# An antibody against a Liberibacter crescens lipoprotein

A phenylalanine sits in a loop of a putative lipoprotein from Liberibacter crescens, beside a short strand and a helix. Together they form the site faced by this antibody Fv. All structures and outcomes here are computed, and no affinity is measured.

The target sequence, possibly a single domain of the protein: MCACGYRKSSTNITNNQSLSTLENIAISAQKCWFKSKDPTFSAYRLEPELDSFSNKPRLLIVPKNNPEDLPLLVVQGEGSPLRLSIFGPLMSKNISYRISKDIQRWSTGKKEC

The starting antibody: VH: EVQLQQSGAELVKPGASVKLSCTASGFTFILYYIHWVKQRPEQGLEWIGRILLFSDSIKYDPKFQGKATITADTSSNTAYLQLSSLTSEDTAVYYCARGDVLSYWGQGTTLTVSS VL: DIVLTQSQKFMSTSVGDRVSVTCKASQNVDRRFAWYQQKPGQSPKALIYSASRRHSGVPDRFTGSGSGTDFTLTISNVQSEDLAEYFCQQGYTDVRTFGGGTKLEIK

Modelled complex:
């Protein structure tokens, strides 16, 4: 009985972020990952939670057909100024390199895919 | 600043339909839930449903299924509530609100259904 | 649906008093719970979220407490401008539900 549990759960993004940074990430990810019909992301969709009950605005990647399932990726802001972190099961997969690179780029205000 | 501006009072006959509007400003419209809430005196507040344009997500309280239709238009940053087959039970003030905790409320639209 | 019960429909108090408005949920809603104030002729205004966190601009005499099924809004040092109806709301489920409201009269 081999438990192949592996924990590679978070990546932090630079300081000096704001809520508009998460908004830009959400818009850019929607365009570049989902509306582009990129096969890498075809099983997923993006759900923003920017007005959450917590003080931690976040973006979720969830299964496309089962959005009530646990999130596969979370991009979460916390603190003032907002510090972003990226965590979830997708971060232990090869897709994580694309996710980190794209989110880092969009966190600077750029929108390119 | 976040603002939700609702359309004016409506007087309509039983059996008709009406479409109420809620125009948003001061935030990125598609990224936030817009909720609709009904208020009658003595009946309190009733949640009708919500829309998130970003993910094309619409959810209704089951008791408003068939009565209410929520739509929105990104070009005008406006959410709509359409009510069909109006009866006296639909006479109420209707609010739109933004946020998971309904932090921002419109001013309300009074709907009167009367012969 | 999760039913929220505010057992007191009406409450009467005086300036300077302390009052507590209670709300009971029919099932556990963790801390996904909010309180609203509605003054006569106005839209509802958010007071408390996450059971105990005040919204910006809400005086500290308003305190929320509780978790799970039993929640309380406490108004200390009641002021005349606190004349309003107070509603609880759960945000645990997608279908949001509200309590029936508690009208606070100030003598």
């Amino acid at each position: 009985m081999c438990a192949c549990g592996y924990r590679k759960s978070s990546t932090n993004i630079t300081n000096n972020q704001s809520l508009s940074t998460l908004e830009n990430i959400a818009i850019s990810a929607q365009k570049c990952w989902f509306k582009s019909k990129d096969p890498t992301f075809s099983a997923y969709r993006l759900e923003p939670e920017l007005d959450s009950f917590s003080n931690k605005p976040r973006l979720l990647i969830v299964p496309k057909n089962n959005p009530e399932d646990l999130p596969l990726l979370v991009v979460q802001g916390e603190g003032s100024p907002l510090r972003l972190s990226i965590f979830g099961p997708l971060m232990s997969k090869n897709i994580s390199y694309r996710i980190s690179k794209d989110i880092q780029r969009w966190s600077t205000g750029k929108k390119e895919c | 600043e976040v603002q939700l501006q609702q359309s004016g009072a409506e007087l309509v006959k039983p059996g008709a339909s009406v479409k109420l509007s809620c125009t948003a400003s001061g935030f990125t419209f598609i990224l936030y839930y817009i909720h609709w809430v009904k208020q009658r005196p003595e009946q309190g507040l009733e949640w009708i449903g919500r829309i998130l344009l970003f993910s094309d997500s619409i959810k209704y309280d089951p008791k408003f299924q068939g009565k209410a239709t929520i739509t929105a238009d990104t070009s005008s940053n406006t959410a709509y509530l359409q009510l069909s087959s109006l009866t006296s039970e639909d006479t109420a003030v209707y609010y739109c609100a933004r946020g998971d905790v309904l932090s921002y409320w419109g001013q309300g639209t009074t709907l009167t259904v009367s012969s | 649906d999760i039913v929220l019960t505010q057992s007191q429909k009406f409450m009467s108090t005086s300036v300077g008093d302390r009052v507590s408005v209670t709300c009971k949920a029919s099932q556990n809603v963790d801390r996904r719970f909010a309180w609203y104030q509605q003054k006569p002729g106005q839209s509802p205004k958010a007071l408390i979220y996450s059971a105990s966190r005040r919204h910006s601009g809400v005086p500290d005499r308003f305190t929320g407490s509780g978790s799970g099924t039993d929640f309380t809004l406490t108004i200390s040092n009641v002021q005349s401008e606190d004349l309003a109806e107070y509603f609880c709301q759960q945000g645990y489920t997608d279908v949001r539900t509200f309590g029936g409201g508690t009208k606070l009269e100030i003598k």

Residues are numbered sequentially along each chain, not by an antibody scheme. Each variant is built on the running best and compared with it.

## The target's acidic residues and the heavy-chain loops

On the matter of heavy-chain p.Ser55Asn/p.Gly99Ser with light-chain p.Tyr49Trp, predicted binding is essentially unaffected. Heavy-chain Asn55 keeps the hydrogen bond to target Glu47 and adds one to the target's Leu46 backbone, while heavy-chain Ser99 bonds to target Asp51. However, the light-chain tryptophan only rests against target Asn55, where tyrosine made a hydrogen bond, and heavy-chain Asp100 loses its bond to the target's Phe53 backbone. Gains and losses may cancel, and the start remains the running best.

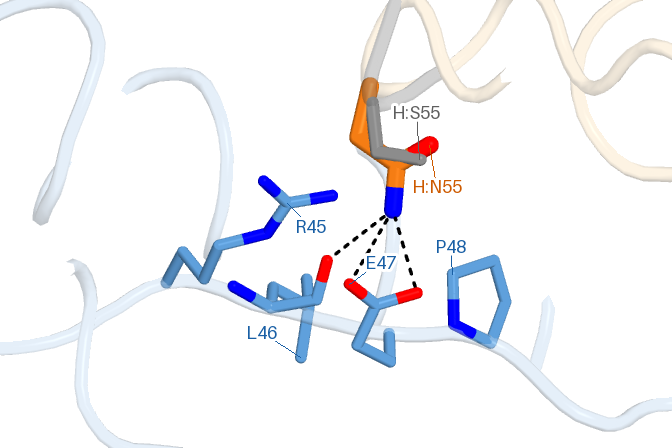
Heavy-chain p.Ser55Asn near target Leu46 and Glu47, with the old side chain gray, the new one orange and target residues blue. Throughout, dashed lines are the polar contacts of just the one model drawn; the description keeps to bonds found in a majority of the models.

In the variant with heavy-chain p.Tyr32Asp and light-chain p.Tyr49Trp, the modelled interaction is greatly weakened. No reliable pose emerges. Heavy-chain Tyr32, in CDR-H1, hydrogen-bonds to target Glu23 and lies against Leu50 and Asp51. Aspartate would put a negative charge between those acids, making it the likelier culprit, since the tryptophan was tolerated before.

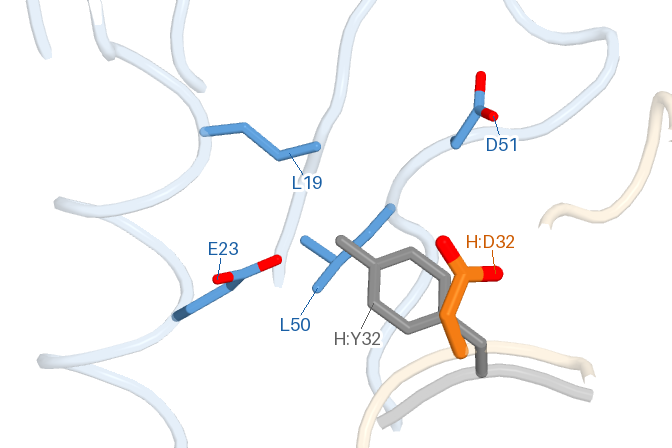
Heavy-chain p.Tyr32Asp with target Glu23, Leu50 and Asp51.

Heavy-chain p.Phe54Thr/p.Gly99Arg yields a binder predicted to grip less firmly than the running best. In CDR-H2, Thr54 still touches target Gln30, Leu46 and Pro48 but no longer reaches Ala26. Heavy-chain Arg99 makes a backbone hydrogen bond to target Asp51 without forming a salt bridge, and heavy-chain Thr28 loses its bond to target Glu23. Either mutation could be responsible.

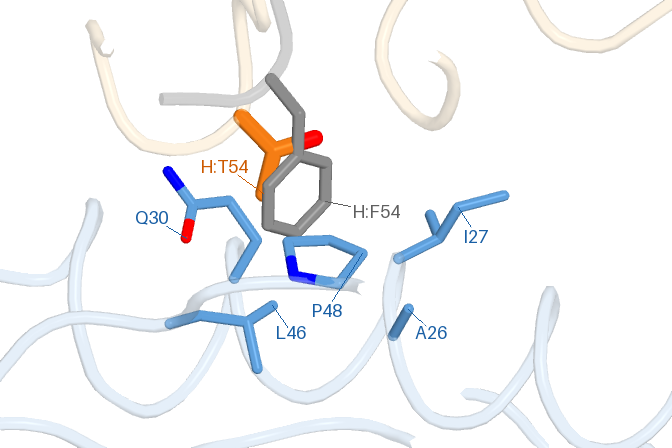
Heavy-chain p.Phe54Thr with target Ala26, Gln30, Leu46 and Pro48.

The binder bearing heavy-chain p.Tyr32Phe/p.Asp100Tyr is expected to stick worse than the running best. Phenylalanine lacks the hydroxyl that bonded to target Glu23. In CDR-H3, Tyr100 still lies along the target's loop but gives up aspartate's bond to the Phe53 backbone, so both mutations remove polar contacts.

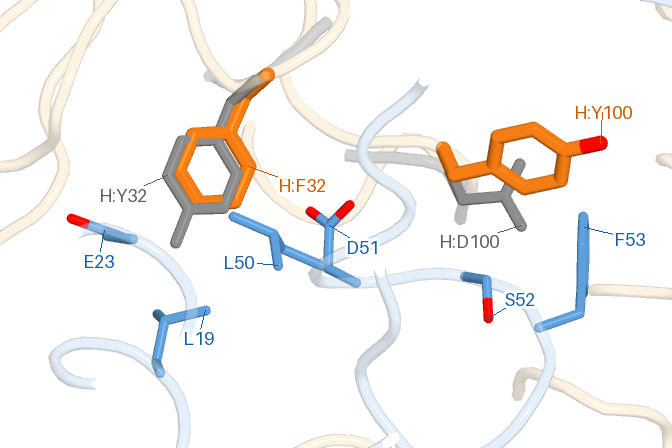
Heavy-chain p.Tyr32Phe/p.Asp100Tyr with target Glu23, Leu50, Asp51 and Phe53.

With heavy-chain p.Ser55Gly and light-chain p.Phe33Ile, predicted binding suffers. Glycine has no side chain to bond with target Glu47, which plausibly explains the decline. Light-chain position 33 only grazes target Phe53 before and after.

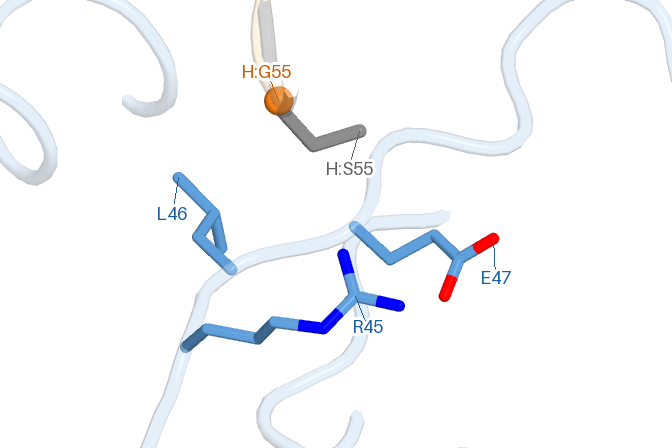
Heavy-chain p.Ser55Gly with target Arg45, Leu46 and Glu47.

## Between the target's helix and loop

In the variant with heavy-chain p.Arg98His and light-chain p.Ser50Phe, the modelled interaction is about preserved. Histidine drops the salt bridge to target Asp51, while light-chain Phe50 trades a hydrogen bond to the target's Phe53 backbone for packing against that residue. The packing may compensate, although hydrogen bonds also vanish elsewhere. Neither mutation is kept.

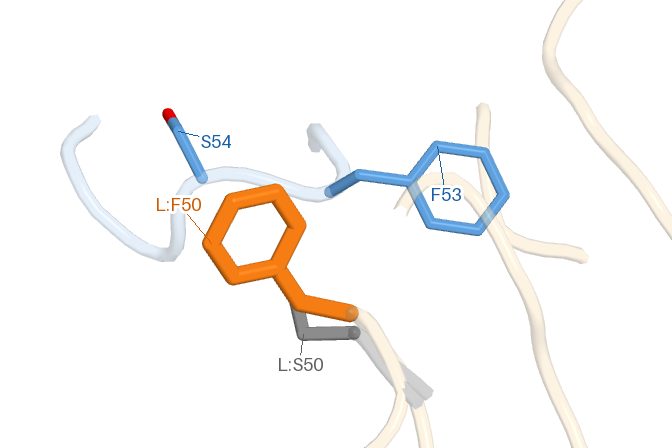
Light-chain p.Ser50Phe with target Phe53 and Ser54.

Heavy-chain p.Leu31Gln with light-chain p.Gly91Ser yields a binder predicted to grip far less firmly. The model finds no dependable placement. Heavy-chain Leu31 nestles against target Glu23, Ile27 and Leu50, a largely greasy patch that may suit a polar amide poorly. Light-chain Gly91 scarcely meets target Phe53, but its replacement could also contribute.

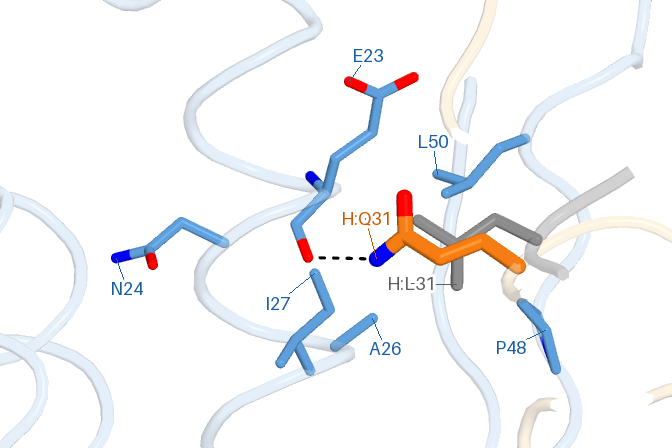
Heavy-chain p.Leu31Gln with target Glu23, Ile27 and Leu50.

The binder bearing heavy-chain p.Tyr33Phe/p.Asp100Ser is expected to stick worse than the running best. Without its hydroxyl, position 33 loses hold of target Glu47. Serine at 100 bonds to the target's Asp51 backbone but gives up the packing along Asp51, Ser52 and Phe53.

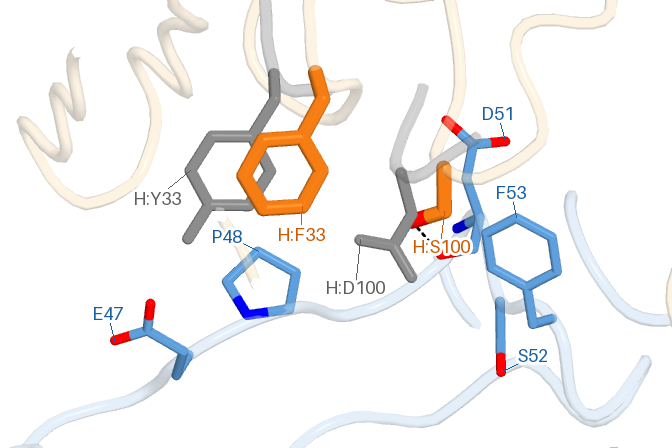
Heavy-chain p.Tyr33Phe/p.Asp100Ser with target Glu47, Asp51, Ser52 and Phe53.

For heavy-chain p.Leu31Phe/p.Tyr32Ser, predicted binding suffers badly. No convincing complex forms. Both original residues press on target Glu23 and Leu50, so a bulkier ring at 31 may crowd that surface while serine at 32 leaves a gap.

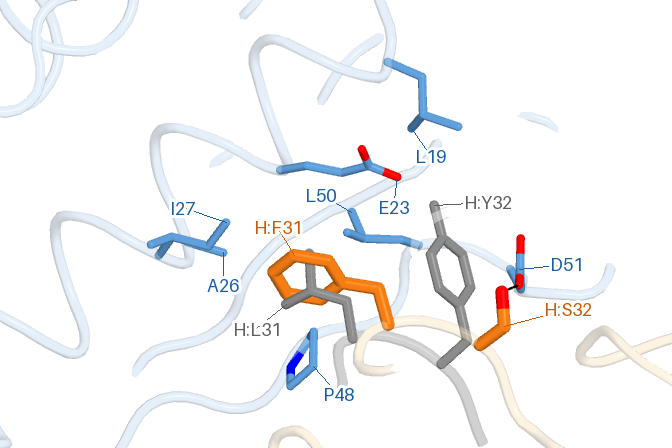
Heavy-chain p.Leu31Phe/p.Tyr32Ser with target Glu23, Ile27, Leu50 and Asp51.

In the heavy-chain p.Tyr32Arg/p.Ser55Phe/p.Val101Thr variant, the modelled interaction is weakened. Arg32 forms salt bridges with target Glu23 and Asp51, and Thr101 gains a backbone bond to the latter. But Phe55 only packs against target Arg45, Glu47 and Pro48, forfeiting serine's hydrogen bond, and heavy-chain Asp100 releases the target's Phe53 backbone. New salt bridges do not guarantee a better prediction.

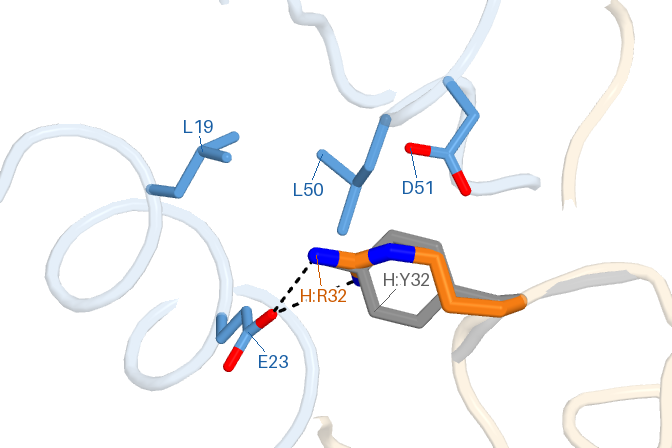
Heavy-chain p.Tyr32Arg with target Glu23, Leu50 and Asp51.

Heavy-chain p.Tyr32Trp with light-chain p.Arg53Lys yields a binder predicted to grip less firmly. Tryptophan keeps a hydrogen bond to target Glu23 and reaches Leu19, while lysine settles against target Asn55. Meanwhile, heavy-chain Arg98 loses its salt bridge and Asp100 its hydrogen bonds to the target's loop, suggesting that the larger ring disturbs CDR-H3.

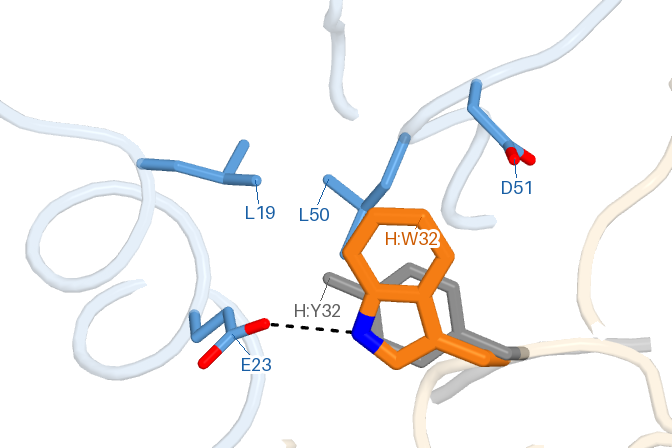
Heavy-chain p.Tyr32Trp with target Leu19, Glu23, Leu50 and Asp51.

The binder bearing heavy-chain p.Tyr32Ser and light-chain p.Ser50Arg is expected to stick far worse than the running best. Its pose is uncertain. Arginine replaces a serine bonded to the target's Phe53 backbone, so blame may be shared. Still, every variant with a small residue at heavy-chain 32 lacks a reliable pose, whereas those with large ones retain it.

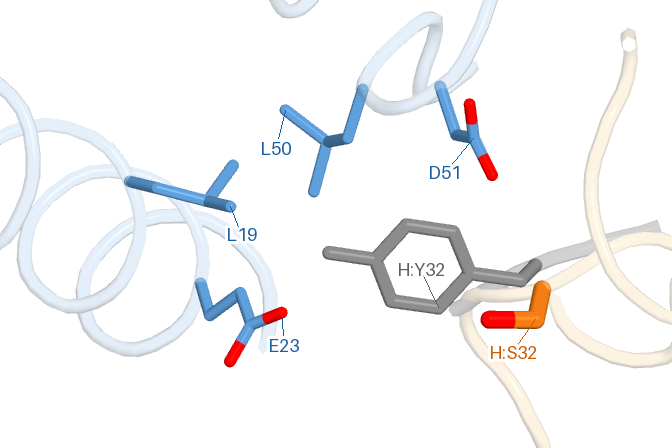
Heavy-chain p.Tyr32Ser with target Glu23, Leu50 and Asp51.

## The target's loop and strand

On the matter of light-chain p.Arg32Tyr/p.Tyr49Ser/p.Gly91Ala, predicted binding improves. In CDR-L1, Tyr32 packs against target Phe53, which arginine hardly touched. Framework Ser49 gives up the hydrogen bond to target Asn55, and Ala91 makes no lasting contact. Aromatic packing is a plausible cause, though not an isolated one. All three mutations enter the new running best.

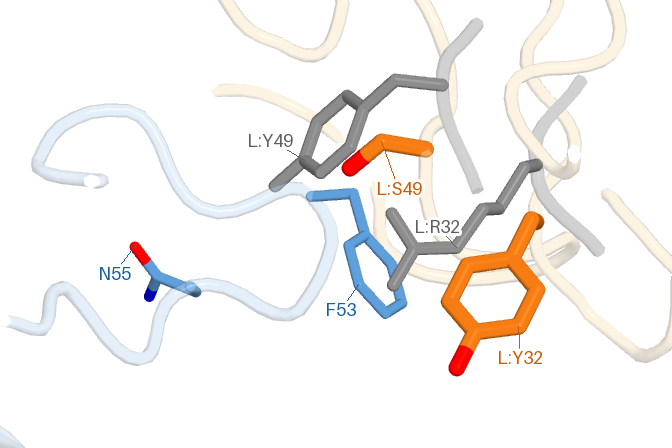
Light-chain p.Arg32Tyr/p.Tyr49Ser with target Phe53 and Asn55.

In the heavy-chain p.Ser55Arg/p.Val101Thr variant, the modelled interaction is strengthened. Arg55 forms a salt bridge with target Glu47 and bonds to the Leu46 backbone, despite the like charge of target Arg45 nearby. Thr101 adds a hydrogen bond to target Asp51 while staying against Phe53. Heavy-chain Thr28 also engages the target's helix more closely, though some packing fades elsewhere. Threonine at 101 appeared in a weaker variant too, so its own contribution is unclear. Both mutations are carried forward.

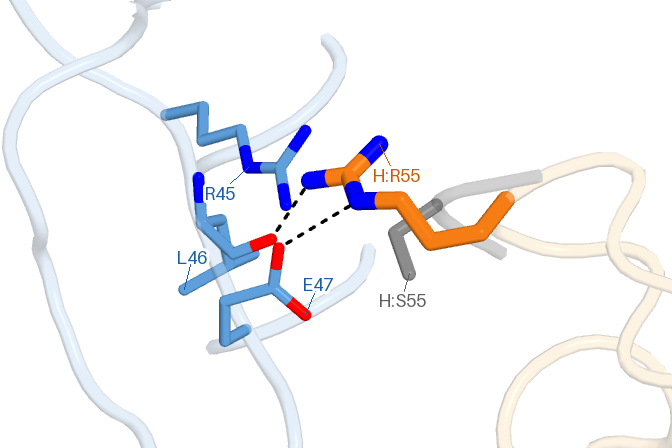
Heavy-chain p.Ser55Arg with target Arg45, Leu46 and Glu47.

Heavy-chain p.Leu52Tyr with light-chain p.Arg53Tyr yields a binder predicted to grip more firmly. Heavy-chain Tyr52 merely brushes target Pro48, and light-chain Tyr53 lies against target Asn55, as arginine did by this stage. These contacts explain little. The benefit may be indirect, since light-chain Ser49 now bonds to target Asn55 and heavy-chain Asp100 packs against target Ser52 and Phe53. This becomes the running best.

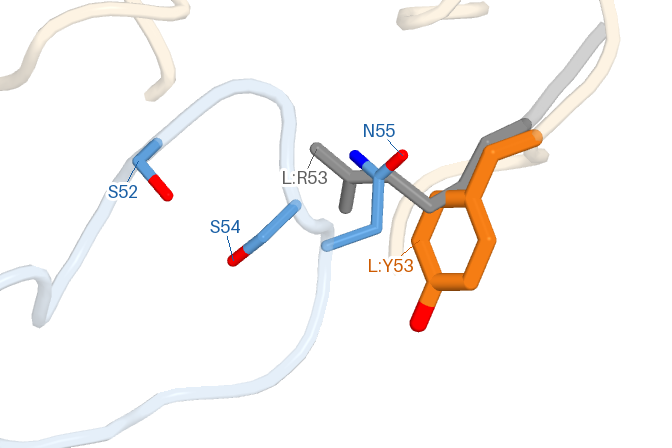
Light-chain p.Arg53Tyr with target Ser52, Ser54 and Asn55.

## The face of the target's helix

The binder bearing heavy-chain p.Leu31Tyr/p.Phe54Ala is expected to stick far worse than the running best. It has no trustworthy pose. Leu31 is by now enclosed by target Glu23, Ala26, Ile27, Pro48 and Leu50, where tyrosine may not fit. Alanine at 54 removes the ring covering target Gln30, Leu46 and Pro48.

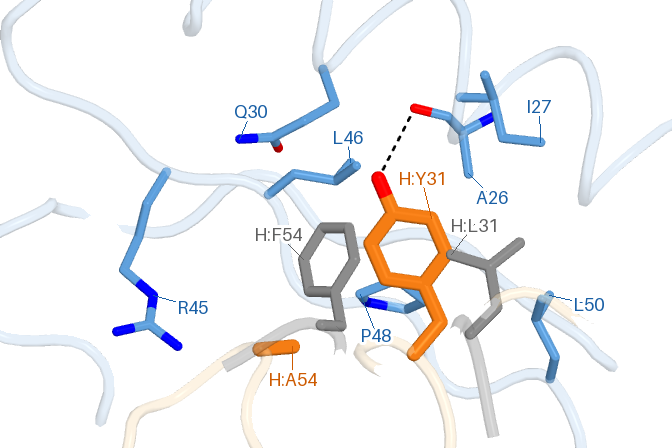
Heavy-chain p.Leu31Tyr/p.Phe54Ala with target Ile27, Gln30, Leu46, Pro48 and Leu50.

With heavy-chain p.Thr28Trp/p.Gly99Lys and light-chain p.Ser49Ile, predicted binding suffers severely. The complex cannot be placed with confidence. The mutations remove the hydroxyls of heavy-chain Thr28 and light-chain Ser49, which bond to target Glu23 and Asn55 respectively, and add bulk beside target Asp51. Their effects cannot be separated.

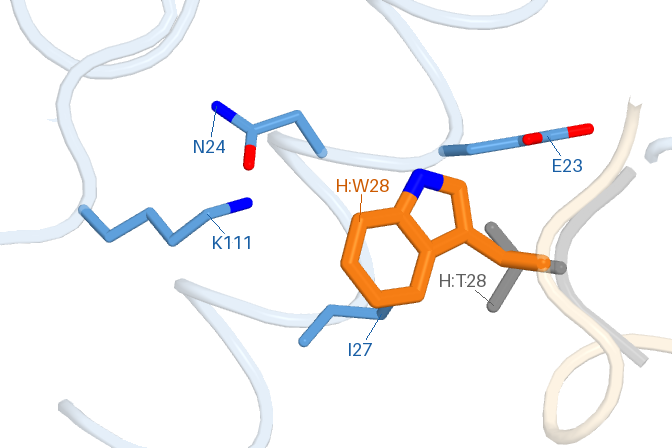
Heavy-chain p.Thr28Trp with target Glu23, Asn24 and Ile27.

In the heavy-chain p.Thr28Gly/p.Arg98Leu variant, the modelled interaction is greatly weakened. Glycine abandons the hydrogen bonds to target Glu23 and the packing on Ile27, while leucine cannot form the salt bridge to target Asp51. An earlier variant lost that bridge at no net cost, which casts suspicion on position 28, though leucine may also suit the acid less well than histidine.

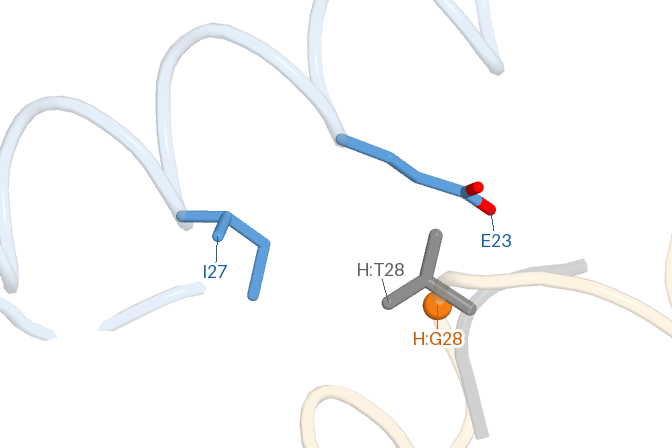
Heavy-chain p.Thr28Gly with target Glu23 and Ile27.

## The assembled interface

The best design combines heavy-chain p.Leu52Tyr/p.Ser55Arg/p.Val101Thr with light-chain p.Arg32Tyr/p.Tyr49Ser/p.Arg53Tyr/p.Gly91Ala. It is predicted to bind far better than the start, with a confidently modelled interface.

Its sequence: VH: EVQLQQSGAELVKPGASVKLSCTASGFTFILYYIHWVKQRPEQGLEWIGRIYLFRDSIKYDPKFQGKATITADTSSNTAYLQLSSLTSEDTAVYYCARGDTLSYWGQGTTLTVSS VL: DIVLTQSQKFMSTSVGDRVSVTCKASQNVDRYFAWYQQKPGQSPKALISSASYRHSGVPDRFTGSGSGTDFTLTISNVQSEDLAEYFCQQAYTDVRTFGGGTKLEIK

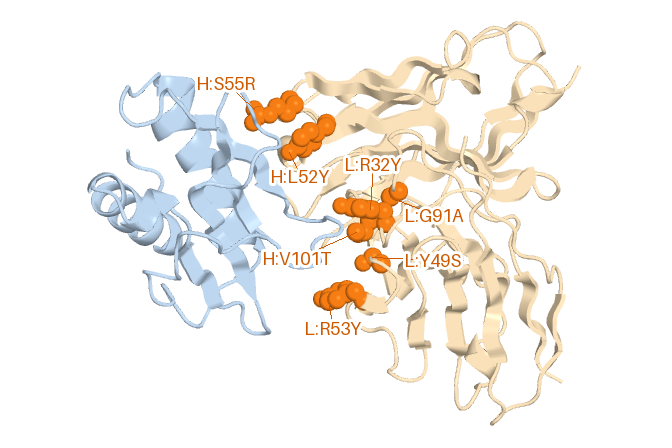
The whole final complex, with the target pale blue, the binder pale orange and side chains that differ from the start as orange spheres.

## What the target asks of a binder

Because the mutations come in groups, these preferences are inferences. Against the target's helix and neighbouring Leu46, Pro48 and Leu50, the predictions favor heavy-chain Thr28, Leu31, Tyr32 and Phe54: a small hydrogen-bonding residue, a medium aliphatic one, a ring with a hydroxyl for target Glu23, and a hydrophobic ring.

Target Glu47 appears to want a hydrogen-bond donor at heavy-chain 55, with arginine in the best design. Target Asp51 is met by heavy-chain Arg98, the Asp100 backbone, Thr101 and Ser103. Around target Phe53, the predictions favor packing from light-chain Tyr32, Ala34 and Ala91, while light-chain Ser49, Ser50 and Tyr53 attend to target Asn55.

They disfavor small or acidic residues at heavy-chain 32, aromatic or polar replacements at 31, a smaller side chain at 54 and long basic ones at 99. Variants that replace heavy-chain Thr28 or Asp100, or leave position 55 unable to bond with target Glu47, are likewise predicted to bind less well.